Scientist: The target is a 3-hydroxyacyl-ACP dehydratase from Oligoflexus: MVDFTAKDIVIAADHPCFAGHFPGHPIFPAVAQIDLVLDLLQKHCNQPLTAVEISKAKFPAPIVPGTTIHVAIKRQDQMVTWQILNSDRIYSTGTLKIAVNSSTQLQ

The starting antibody Fv, with heavy (H:) and light (L:) chains each numbered sequentially, is: VH: EVQLVESGGGLVQPGGSLRLSCAASGFTISDSDMHWVRQAPGKGLEWVGALSDKGNTYYNSNLKSRFTISRDTSKNTVYLQMNSLRAEDTAVYYCARTQIKVGIFGMDYWGQGTLVTVSS VL: DIQMTQSPSSLSASVGDRVTITCRASESISGLISWYQQKPGKAPKLLIYNDDWLHSGVPSRFSGSGSGTDFTLTISSLQPEDFATYYCKQLRRGINTFGQGTKVEIK

Predicted structure:
């Protein structure tokens, strides 16, 4: 059972994902949010991971440049549940099925 | 182990003032959001206000002008200053914490409360 | 401040019953609901936080759900120790608001 929170992450205005997402209305897109969850989990577990399936994903509020977020992650075996939130709102929630990626080395 | 101990409750006349203390042990109060919550006899819970880990204060809009929350980090203690007290302020006053840094946005530990009685 | 309207204000139930308690927010929100149990003469106890995450040591018969304006606490099979008063609480922009409470009584 893995259970941790990466706190006080600021989504900077110059983040590369804002290019093309969207002109005049920059939003930290859903794929970037899921990539962030995986990156944090891989670093925490020191284990190369790939998302196999996404389920129950919800994005009730957009993440705009300058937003400070926390990423709460729970894992049991190959199932991962996440929440991206702060003291104002929940930005996203969902469940990932993951697999260990033997071709990727993490340090 | 975590403990929150409220003190300073008692009998006070309408229009008077009272300062409540919440002494914390087992954690550092500046690492948490700290809350005051009250409950009048036979009534529900009412949030009074909070002091964030960063030192910002927030209040129930109905109480904002009369109540002030502060802390003394050297004593690991949070205070509630109550002024211009009224009979409707009679309640048990609880201290509670929120551990935002571990991703819990609820009050995960509560003291046992201190009774404030506002009566002539 | 956001108002939380809790319903019902009381209910009578038997051991083994499924119990549902609802909180309605005065405006649409993106989460941060928590649920508390309080027994007479005792401080409240956290059950559910971040809308639907179970607090440590809380039995799995408790669950949270909902979005927008309507949020629900469910007890799947009521036990003798579950006779208590239940409160929802909303957090937004540093401001917390409790519902009025729901008393669950023995039938």
């Amino acid at each position: 059972m893995v259970d941790f929170t990466a706190k006080d992450i600021v989504i900077a205005a110059d983040h590369p994902c804002f290019a093309g997402h969207f002109p005049g209305h920059p939003i930290f897109p859903a794929v970037a949010q899921i990539d962030l969850v995986l990156d944090l989990l891989q670093k925490h577990c020191n284990q190369p991971l790939t998302a196999v399936e996404i389920s129950k994903a919800k994005f009730p509020a957009p993440i705009v440049p300058g937003t400070t977020i926390h990423v709460a992650i729970k894992r049991q075996d190959q199932m991962v549940t996440w929440q991206i939130l702060n003291s104002d709102r929940i930005y996203s929630t969902g469940t990932l099925k993951i697999a260990v990626n033997s071709s990727t080395q993490l340090q | 182990e975590v403990q929150l101990v409220e003190s300073g409750g008692g009998l006070v006349q309408p229009g008077g003032s009272l300062r409540l203390s919440c002494a914390a042990s087992g954690f550092t109060i500046s690492d948490s959001d700290m809350h005051w919550v009250r409950q009048a006899p036979g009534k529900g819970l009412e949030w009074v206000g909070a002091l964030s880990d960063k030192g910002n204060t927030y209040y129930n809009s109905n109480l904002k002008s009369r109540f002030t929350i502060s802390r003394d980090t050297s004593k690991n203690t949070v205070y509630l200053q109550m002024n211009s007290l009224r009979a409707e302020d009679t309640a048990v006053y609880y201290c509670a914490r929120t551990q935002i840094k571990v991703g819990i946005f609820g009050m995960d530990y509560w003291g046992q409360g201190t009774l404030v009685t506002v009566s002539s | 401040d956001i108002q939380m309207t809790q319903s019902p204000s009381s209910l009578s139930a038997s051991v083994g019953d499924r119990v549902t308690i609802t909180c309605r927010a005065s405006e649409s929100i993106s989460g941060l609901i928590s649920w508390y149990q309080q027994k007479p003469g005792k401080a409240p106890k956290l059950l559910i936080y971040n809308d639907d995450w179970l607090h440590s040591g809380v039995p799995s018969r408790f669950s949270g759900s909902g979005s927008g304006t309507d949020f629900t606490l469910t007890i799947s099979s009521l036990q003798p120790e579950d006779f208590a008063t239940y409160y929802c609480k909303q957090l937004r922009r540093g401001i917390n608001t409790f519902g009025q409470g729901t008393k669950v009584e023995i039938k």

Colleague: All structures and binding changes here are computed predictions, not measurements.

Scientist: Suppose someone swaps in leucine for H:Phe105 and glutamate for L:Asp51. Is that an upgrade for binding?

Colleague: No, a predicted downgrade. H:Phe105 lies against the target's His70, Leu85, Asn86 and Ser87, and the smaller leucine keeps only Leu85. Glutamate trades L:Asp51's contact with target Ile90 for a salt bridge to target Lys58. The lost packing may outweigh that bridge, though the changes come together. The starting design stays the reference.

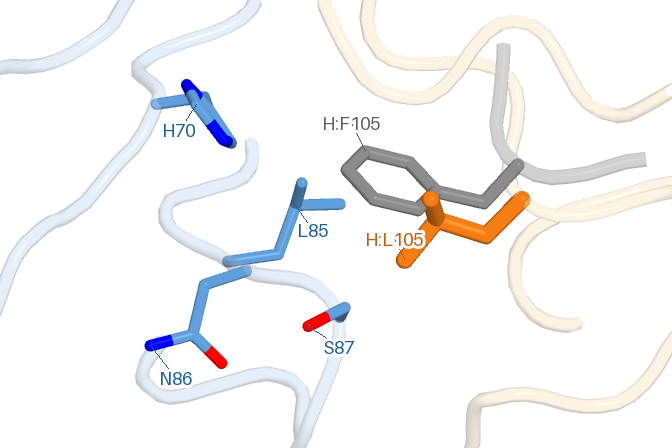
Leucine in place of H:Phe105 near target His70 and Leu85, with the old side chain gray, the new one orange and the target's residues blue. The close-ups each come from a single predicted structure, whose polar contacts are dashed; only those that persist from model to model count as bonds in the text.

Scientist: True or false: asparagine in place of L:Ser30, with glycine in place of L:Asp52, costs some binding.

Colleague: True, binding is predicted to fall. Asparagine keeps serine's backbone hydrogen bond with target Ile90, adds another to that residue's backbone and touches Pro60. Glycine gives up only a faint contact with target Gln83, and H:Asp53 gains a salt bridge to target Lys7. These contacts don't explain the loss.

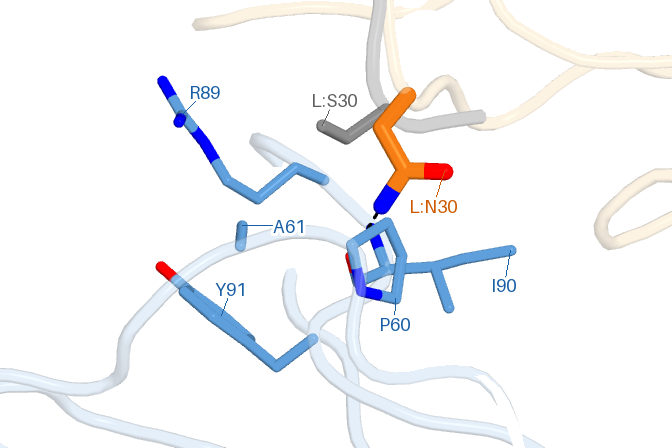
Asparagine in place of L:Ser30, near target Pro60 and Ile90.

Scientist: Quick sanity check on leucine in place of L:Trp53 and asparagine in place of L:Arg92: gain, loss, or wash?

Colleague: A large predicted loss, with no reliable binding pose. L:Trp53, in CDR-L2, spreads across the target's strand residues Ala72, Lys74, Thr81, Trp82 and Gln83, while L:Arg92 sits near the like-charged target Arg89. I suspect leucine is too small to stand in for the broad ring, but this step can't separate the two.

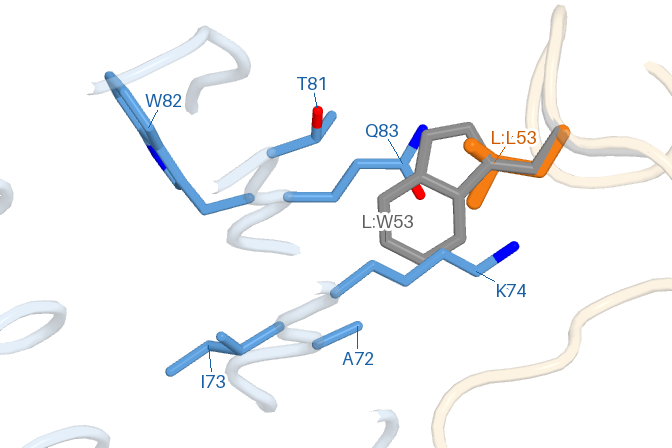
Leucine in place of L:Trp53, overlaid on the reference pose near target Ala72, Lys74 and Gln83.

Scientist: Should serine in place of H:Gly103, with tyrosine in place of L:Leu32, count as a gain-of-binding variant?

Colleague: No, it is predicted to lose heavily, and its placement becomes uncertain. H:Gly103 only grazes target Thr5, whereas L:Leu32, in CDR-L1, nestles against the target's Ser87, Asp88, Arg89 and Ile90. Tyrosine may be too bulky there, although the serine could contribute.

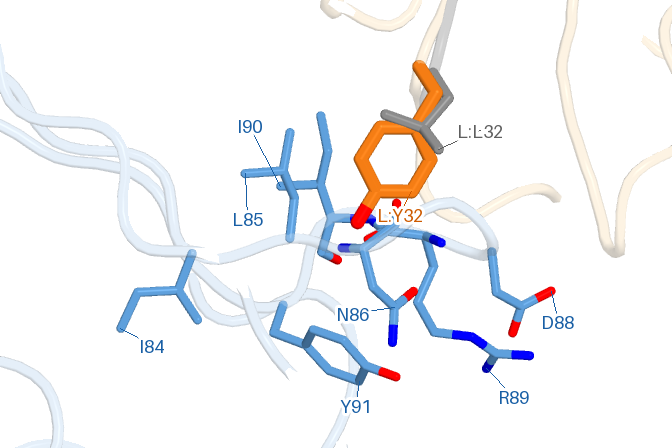
Tyrosine in place of L:Leu32, overlaid on the reference pose near target Asp88, Arg89 and Ile90.

Scientist: Would you anticipate that phenylalanine in place of L:Leu32, on its own, binds less well than the reference?

Colleague: Yes, much weaker binding is expected, again without a dependable pose. So an aromatic ring here is enough to do the damage, even with no hydroxyl. The target's stretch from Ser87 to Ile90 seems to suit leucine's compact, branched shape.

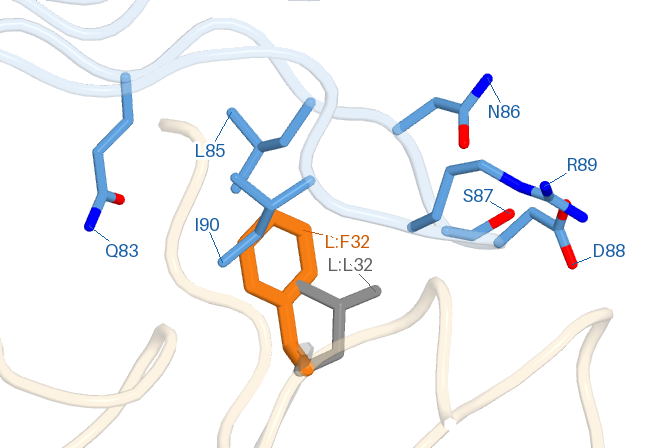
Phenylalanine in place of L:Leu32, overlaid on the reference pose near target Ser87 to Ile90.

Scientist: Which way does isoleucine in place of L:Ser30 shift affinity?

Colleague: Sharply downward in the prediction, with no settled pose. Serine's hydrogen bond with target Ile90 runs backbone to backbone, so isoleucine could in principle make it too. Perhaps a bulky side chain that branches next to the backbone keeps the chains from approaching closely enough.

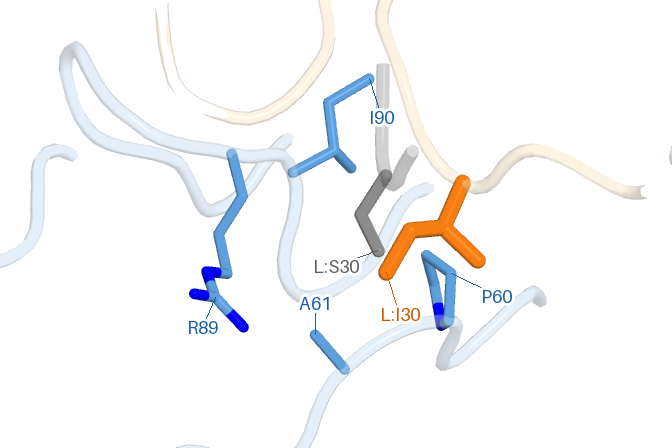
Isoleucine in place of L:Ser30, near target Pro60, Arg89 and Ile90.

Scientist: Suppose we put methionine in place of L:Tyr49 and isoleucine in place of L:Leu54. An upgrade?

Colleague: No, a steep predicted downgrade that leaves the pose in doubt. Framework residue L:Tyr49 and CDR-L2 residue L:Leu54 both just brush target Lys74, which hardly accounts for it. They may help shape the loop that presents L:Trp53.

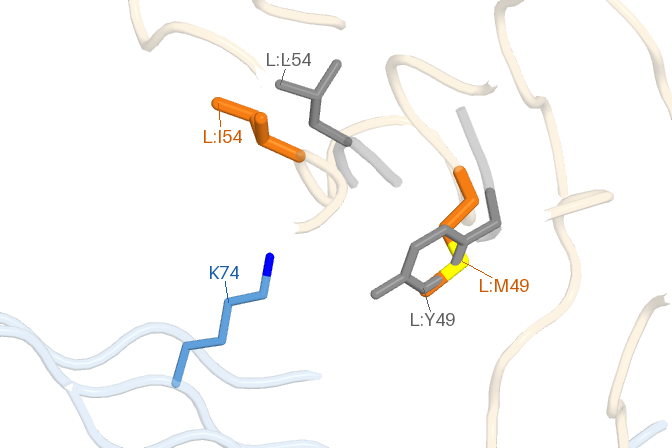
Methionine in place of L:Tyr49 and isoleucine in place of L:Leu54, near target Lys74.

Scientist: True or false: tyrosine in place of H:Phe105, with arginine in place of L:Leu32, costs binding.

Colleague: True, a great deal by prediction, and no trustworthy complex emerges. Tyrosine adds a hydroxyl to the ring that rests on target His70 and Leu85. Arginine puts a long, positive side chain where leucine meets target Arg89. That fits position 32's apparent dislike of larger residues, but either change could be responsible.

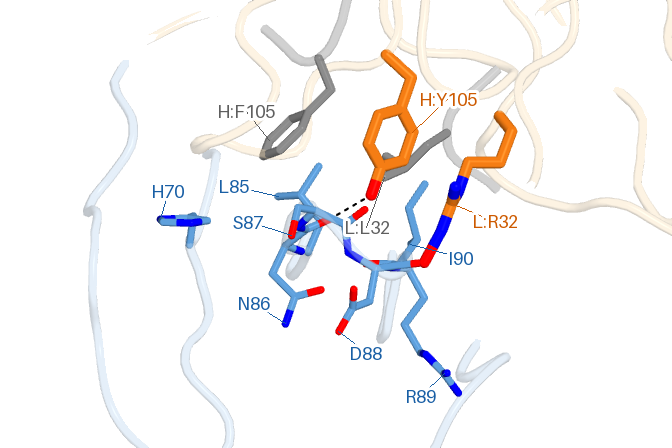
Tyrosine in place of H:Phe105 and arginine in place of L:Leu32, near target His70, Leu85 and Arg89.

Scientist: Glutamate in place of H:Lys101: gain, loss, or wash?

Colleague: A predicted gain, and it becomes the reference. The CDR-H3 lysine lies against target Lys7, positive beside positive. Glutamate only skims target Thr5 and Lys7, but H:Asp53 now forms a salt bridge with Lys7, even as H:Lys54 also comes near it. Relieving the repulsion at position 101 probably matters more than any contact glutamate makes.

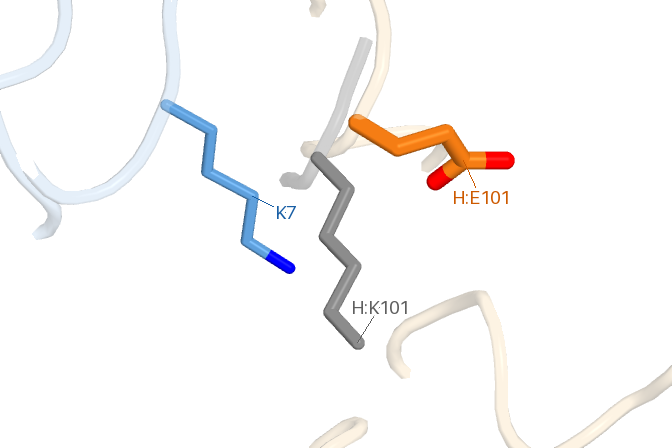
Glutamate in place of H:Lys101, near target Lys7.

Scientist: Is serine in place of L:Arg93, with alanine in place of L:Gly94, a gain-of-binding variant?

Colleague: No, modelled binding drops steeply, and the pose is unresolved. L:Arg93, in CDR-L3, forms a salt bridge with target Asp88 and a backbone hydrogen bond with Ser87, despite the nearby Arg89. L:Gly94 has only a passing contact with Ser87. Serine cannot make that bridge, and alanine may restrict the loop's backbone, so both are suspects.

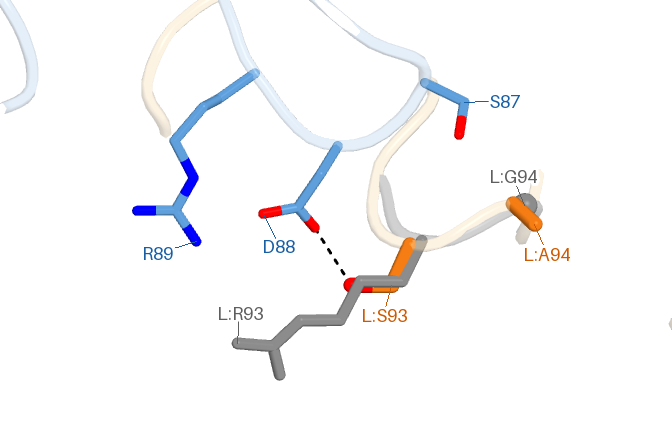
Serine in place of L:Arg93 and alanine in place of L:Gly94, near target Ser87, Asp88 and Arg89.

Scientist: Would you anticipate weaker binding with proline in place of H:Ile100 and leucine in place of H:Gly103?

Colleague: No, better binding is predicted, and both carry into the new reference. Glycine offers a backbone hydrogen bond to target Thr5, whereas leucine packs against Thr5, Lys7, His70, Val71 and Ala72. Isoleucine scarcely reaches Lys7, but proline's backbone accepts a hydrogen bond from it. H:Glu101 takes over the Lys7 salt bridge from H:Asp53, H:Lys54 loses its contacts with target Lys7 and Asp8, and L:Asp52 gains a hydrogen bond to target Gln83. Added packing and a stiffer loop could both help.

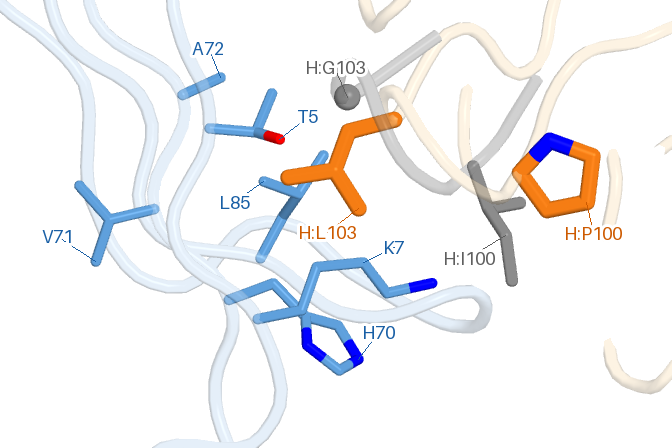
Proline in place of H:Ile100 and leucine in place of H:Gly103, near target Thr5, Lys7 and His70.

Scientist: Predict the direction in which methionine in place of H:Glu101 shifts affinity.

Colleague: Neither direction; predicted affinity is about the same, so glutamate stays. Methionine gives up the salt bridge to target Lys7 and only lightly touches Thr5 and Lys7. That suggests the bridge is worth little, and that the earlier gain comes mainly from removing lysine's positive charge.

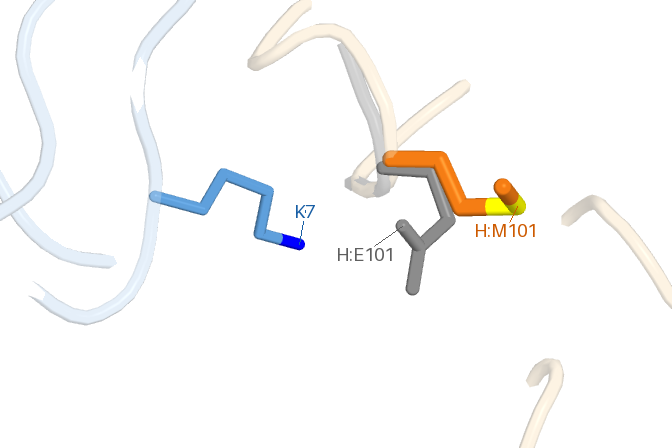
Methionine in place of H:Glu101, near target Lys7.

Scientist: Suppose someone swaps in isoleucine for L:Tyr49. Would binding improve?

Colleague: No, that is a major predicted downgrade. In the current reference the tyrosine hydrogen-bonds to target Lys74, while isoleucine makes no lasting contact. L:Leu54's backbone picks up Lys74, and L:Trp53 and L:Ser56 touch the target's Val2 and Met1, without making up the loss. Since the methionine variant also suffers when tyrosine is hardly in contact, the ring may matter as a support too.

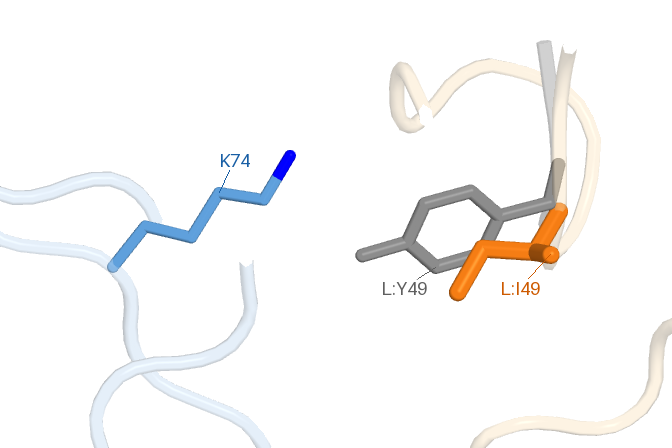
Isoleucine in place of L:Tyr49, near target Lys74.

Scientist: True or false: arginine in place of H:Val102, with glutamate in place of L:Asp52, costs binding.

Colleague: False; it is predicted to gain binding, and both changes join the reference. Arginine, like valine, only grazes target Thr5. The longer glutamate exchanges aspartate's hydrogen bond to target Gln83 for a salt bridge with Lys58. L:Ser30 also recovers its backbone bond with target Ile90, though L:Arg93 comes near Arg89. The bridge is a plausible cause, but it isn't isolated, and reaching Lys58 from position 51 doesn't rescue the first step.

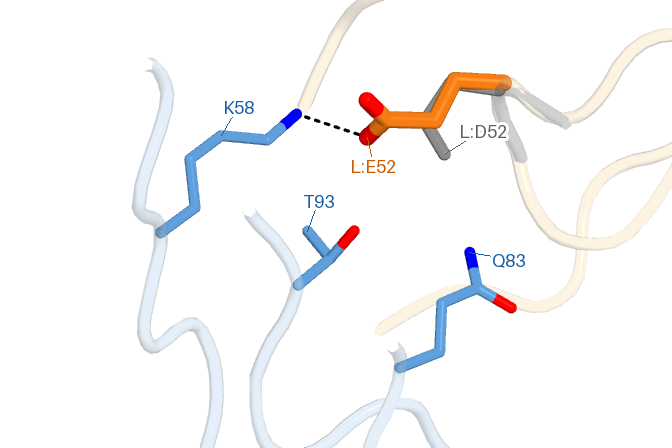
Glutamate in place of L:Asp52, near target Lys58 and Gln83.

Scientist: And lysine in place of H:Leu103, with methionine in place of H:Phe105: gain, loss, or wash?

Colleague: A large predicted loss. Lysine reaches target Leu85 but lets go of Val71 and Ala72, and brings a positive charge beside Lys7. Methionine keeps only Ser87 from the ring's contacts with target Leu85, Asn86 and Ser87. H:Pro100 loses its bond to Lys7, while L:Leu32 adds contact with target Arg89. Poorer packing and charge repulsion probably both play a part.

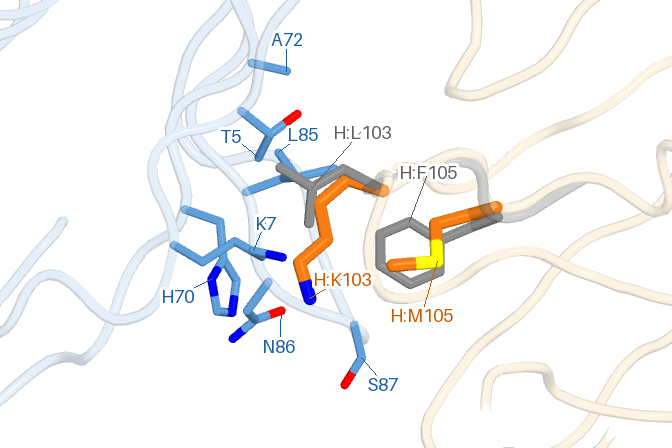
Lysine in place of H:Leu103 and methionine in place of H:Phe105, near target Lys7, His70 and Leu85.

Scientist: Should phenylalanine in place of L:Asn50, with valine in place of L:Leu91, be considered a gain-of-binding variant?

Colleague: No, predicted binding falls a long way, and no convincing pose remains. L:Asn50 hydrogen-bonds to target Gln83 through both backbone and side chain, while L:Leu91 merely skirts target Ser87 and Asp88. Phenylalanine's bulky ring cannot make the side-chain bond, so it is the likelier cause, though valine may contribute.

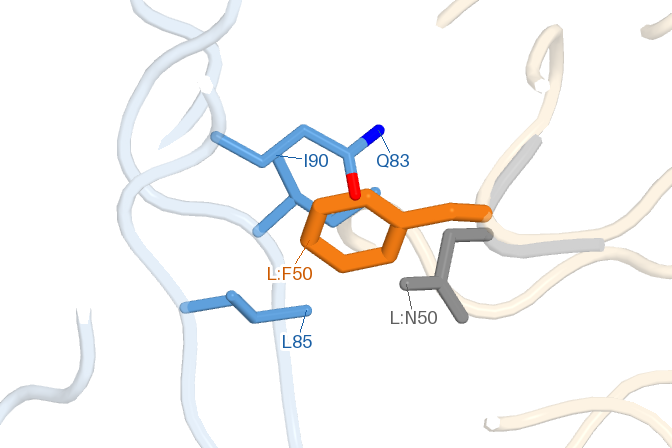
Phenylalanine in place of L:Asn50, overlaid on the reference pose near target Gln83, Leu85 and Ile90.

Scientist: Which design comes out best overall?

Colleague: The one carrying H:Pro100, H:Glu101, H:Arg102, H:Leu103 and L:Glu52. It is predicted to bind far better than the start, with a confidently modelled interface: VH: EVQLVESGGGLVQPGGSLRLSCAASGFTISDSDMHWVRQAPGKGLEWVGALSDKGNTYYNSNLKSRFTISRDTSKNTVYLQMNSLRAEDTAVYYCARTQPERLIFGMDYWGQGTLVTVSS VL: DIQMTQSPSSLSASVGDRVTITCRASESISGLISWYQQKPGKAPKLLIYNDEWLHSGVPSRFSGSGSGTDFTLTISSLQPEDFATYYCKQLRRGINTFGQGTKVEIK

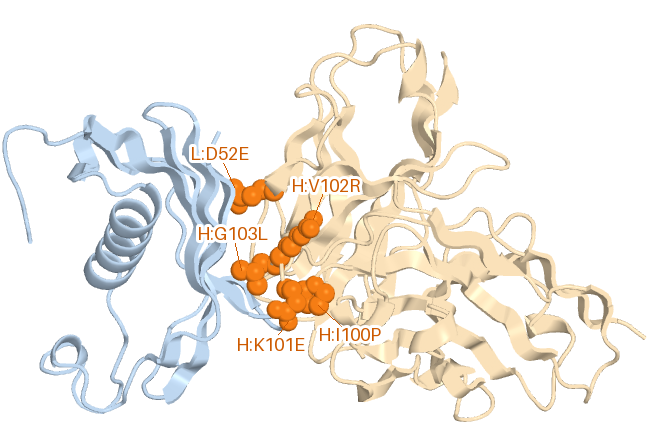
The final complex, with the target pale blue, the binder pale orange and the side chains that differ from the start as orange spheres.

Scientist: So what does this target want from a binder?

Colleague: The predictions favor nonpolar packing framed by well-placed polar contacts. On the heavy chain, H:Leu103 covers the patch around target His70 and Ala72, H:Phe105 rests on Leu85 to Ser87, and H:Pro100 presents its backbone to Lys7. Position 101 does well with an acidic or a neutral side chain.

On the light chain, they favor small L:Ser30 and compact L:Leu32 by target Ile90, L:Tyr49 at Lys74, polar L:Asn50 at Gln83, acidic L:Glu52 toward Lys58, broad L:Trp53 across the strands and L:Arg93 by Asp88. The evidence is firmest for light positions 30, 32 and 49 and heavy position 101, since the others change only in pairs.

They argue against lysine at heavy positions 101 and 103 beside target Lys7, bulk at light positions 30 and 32, and giving up the aromatic rings of L:Tyr49, L:Trp53 or H:Phe105.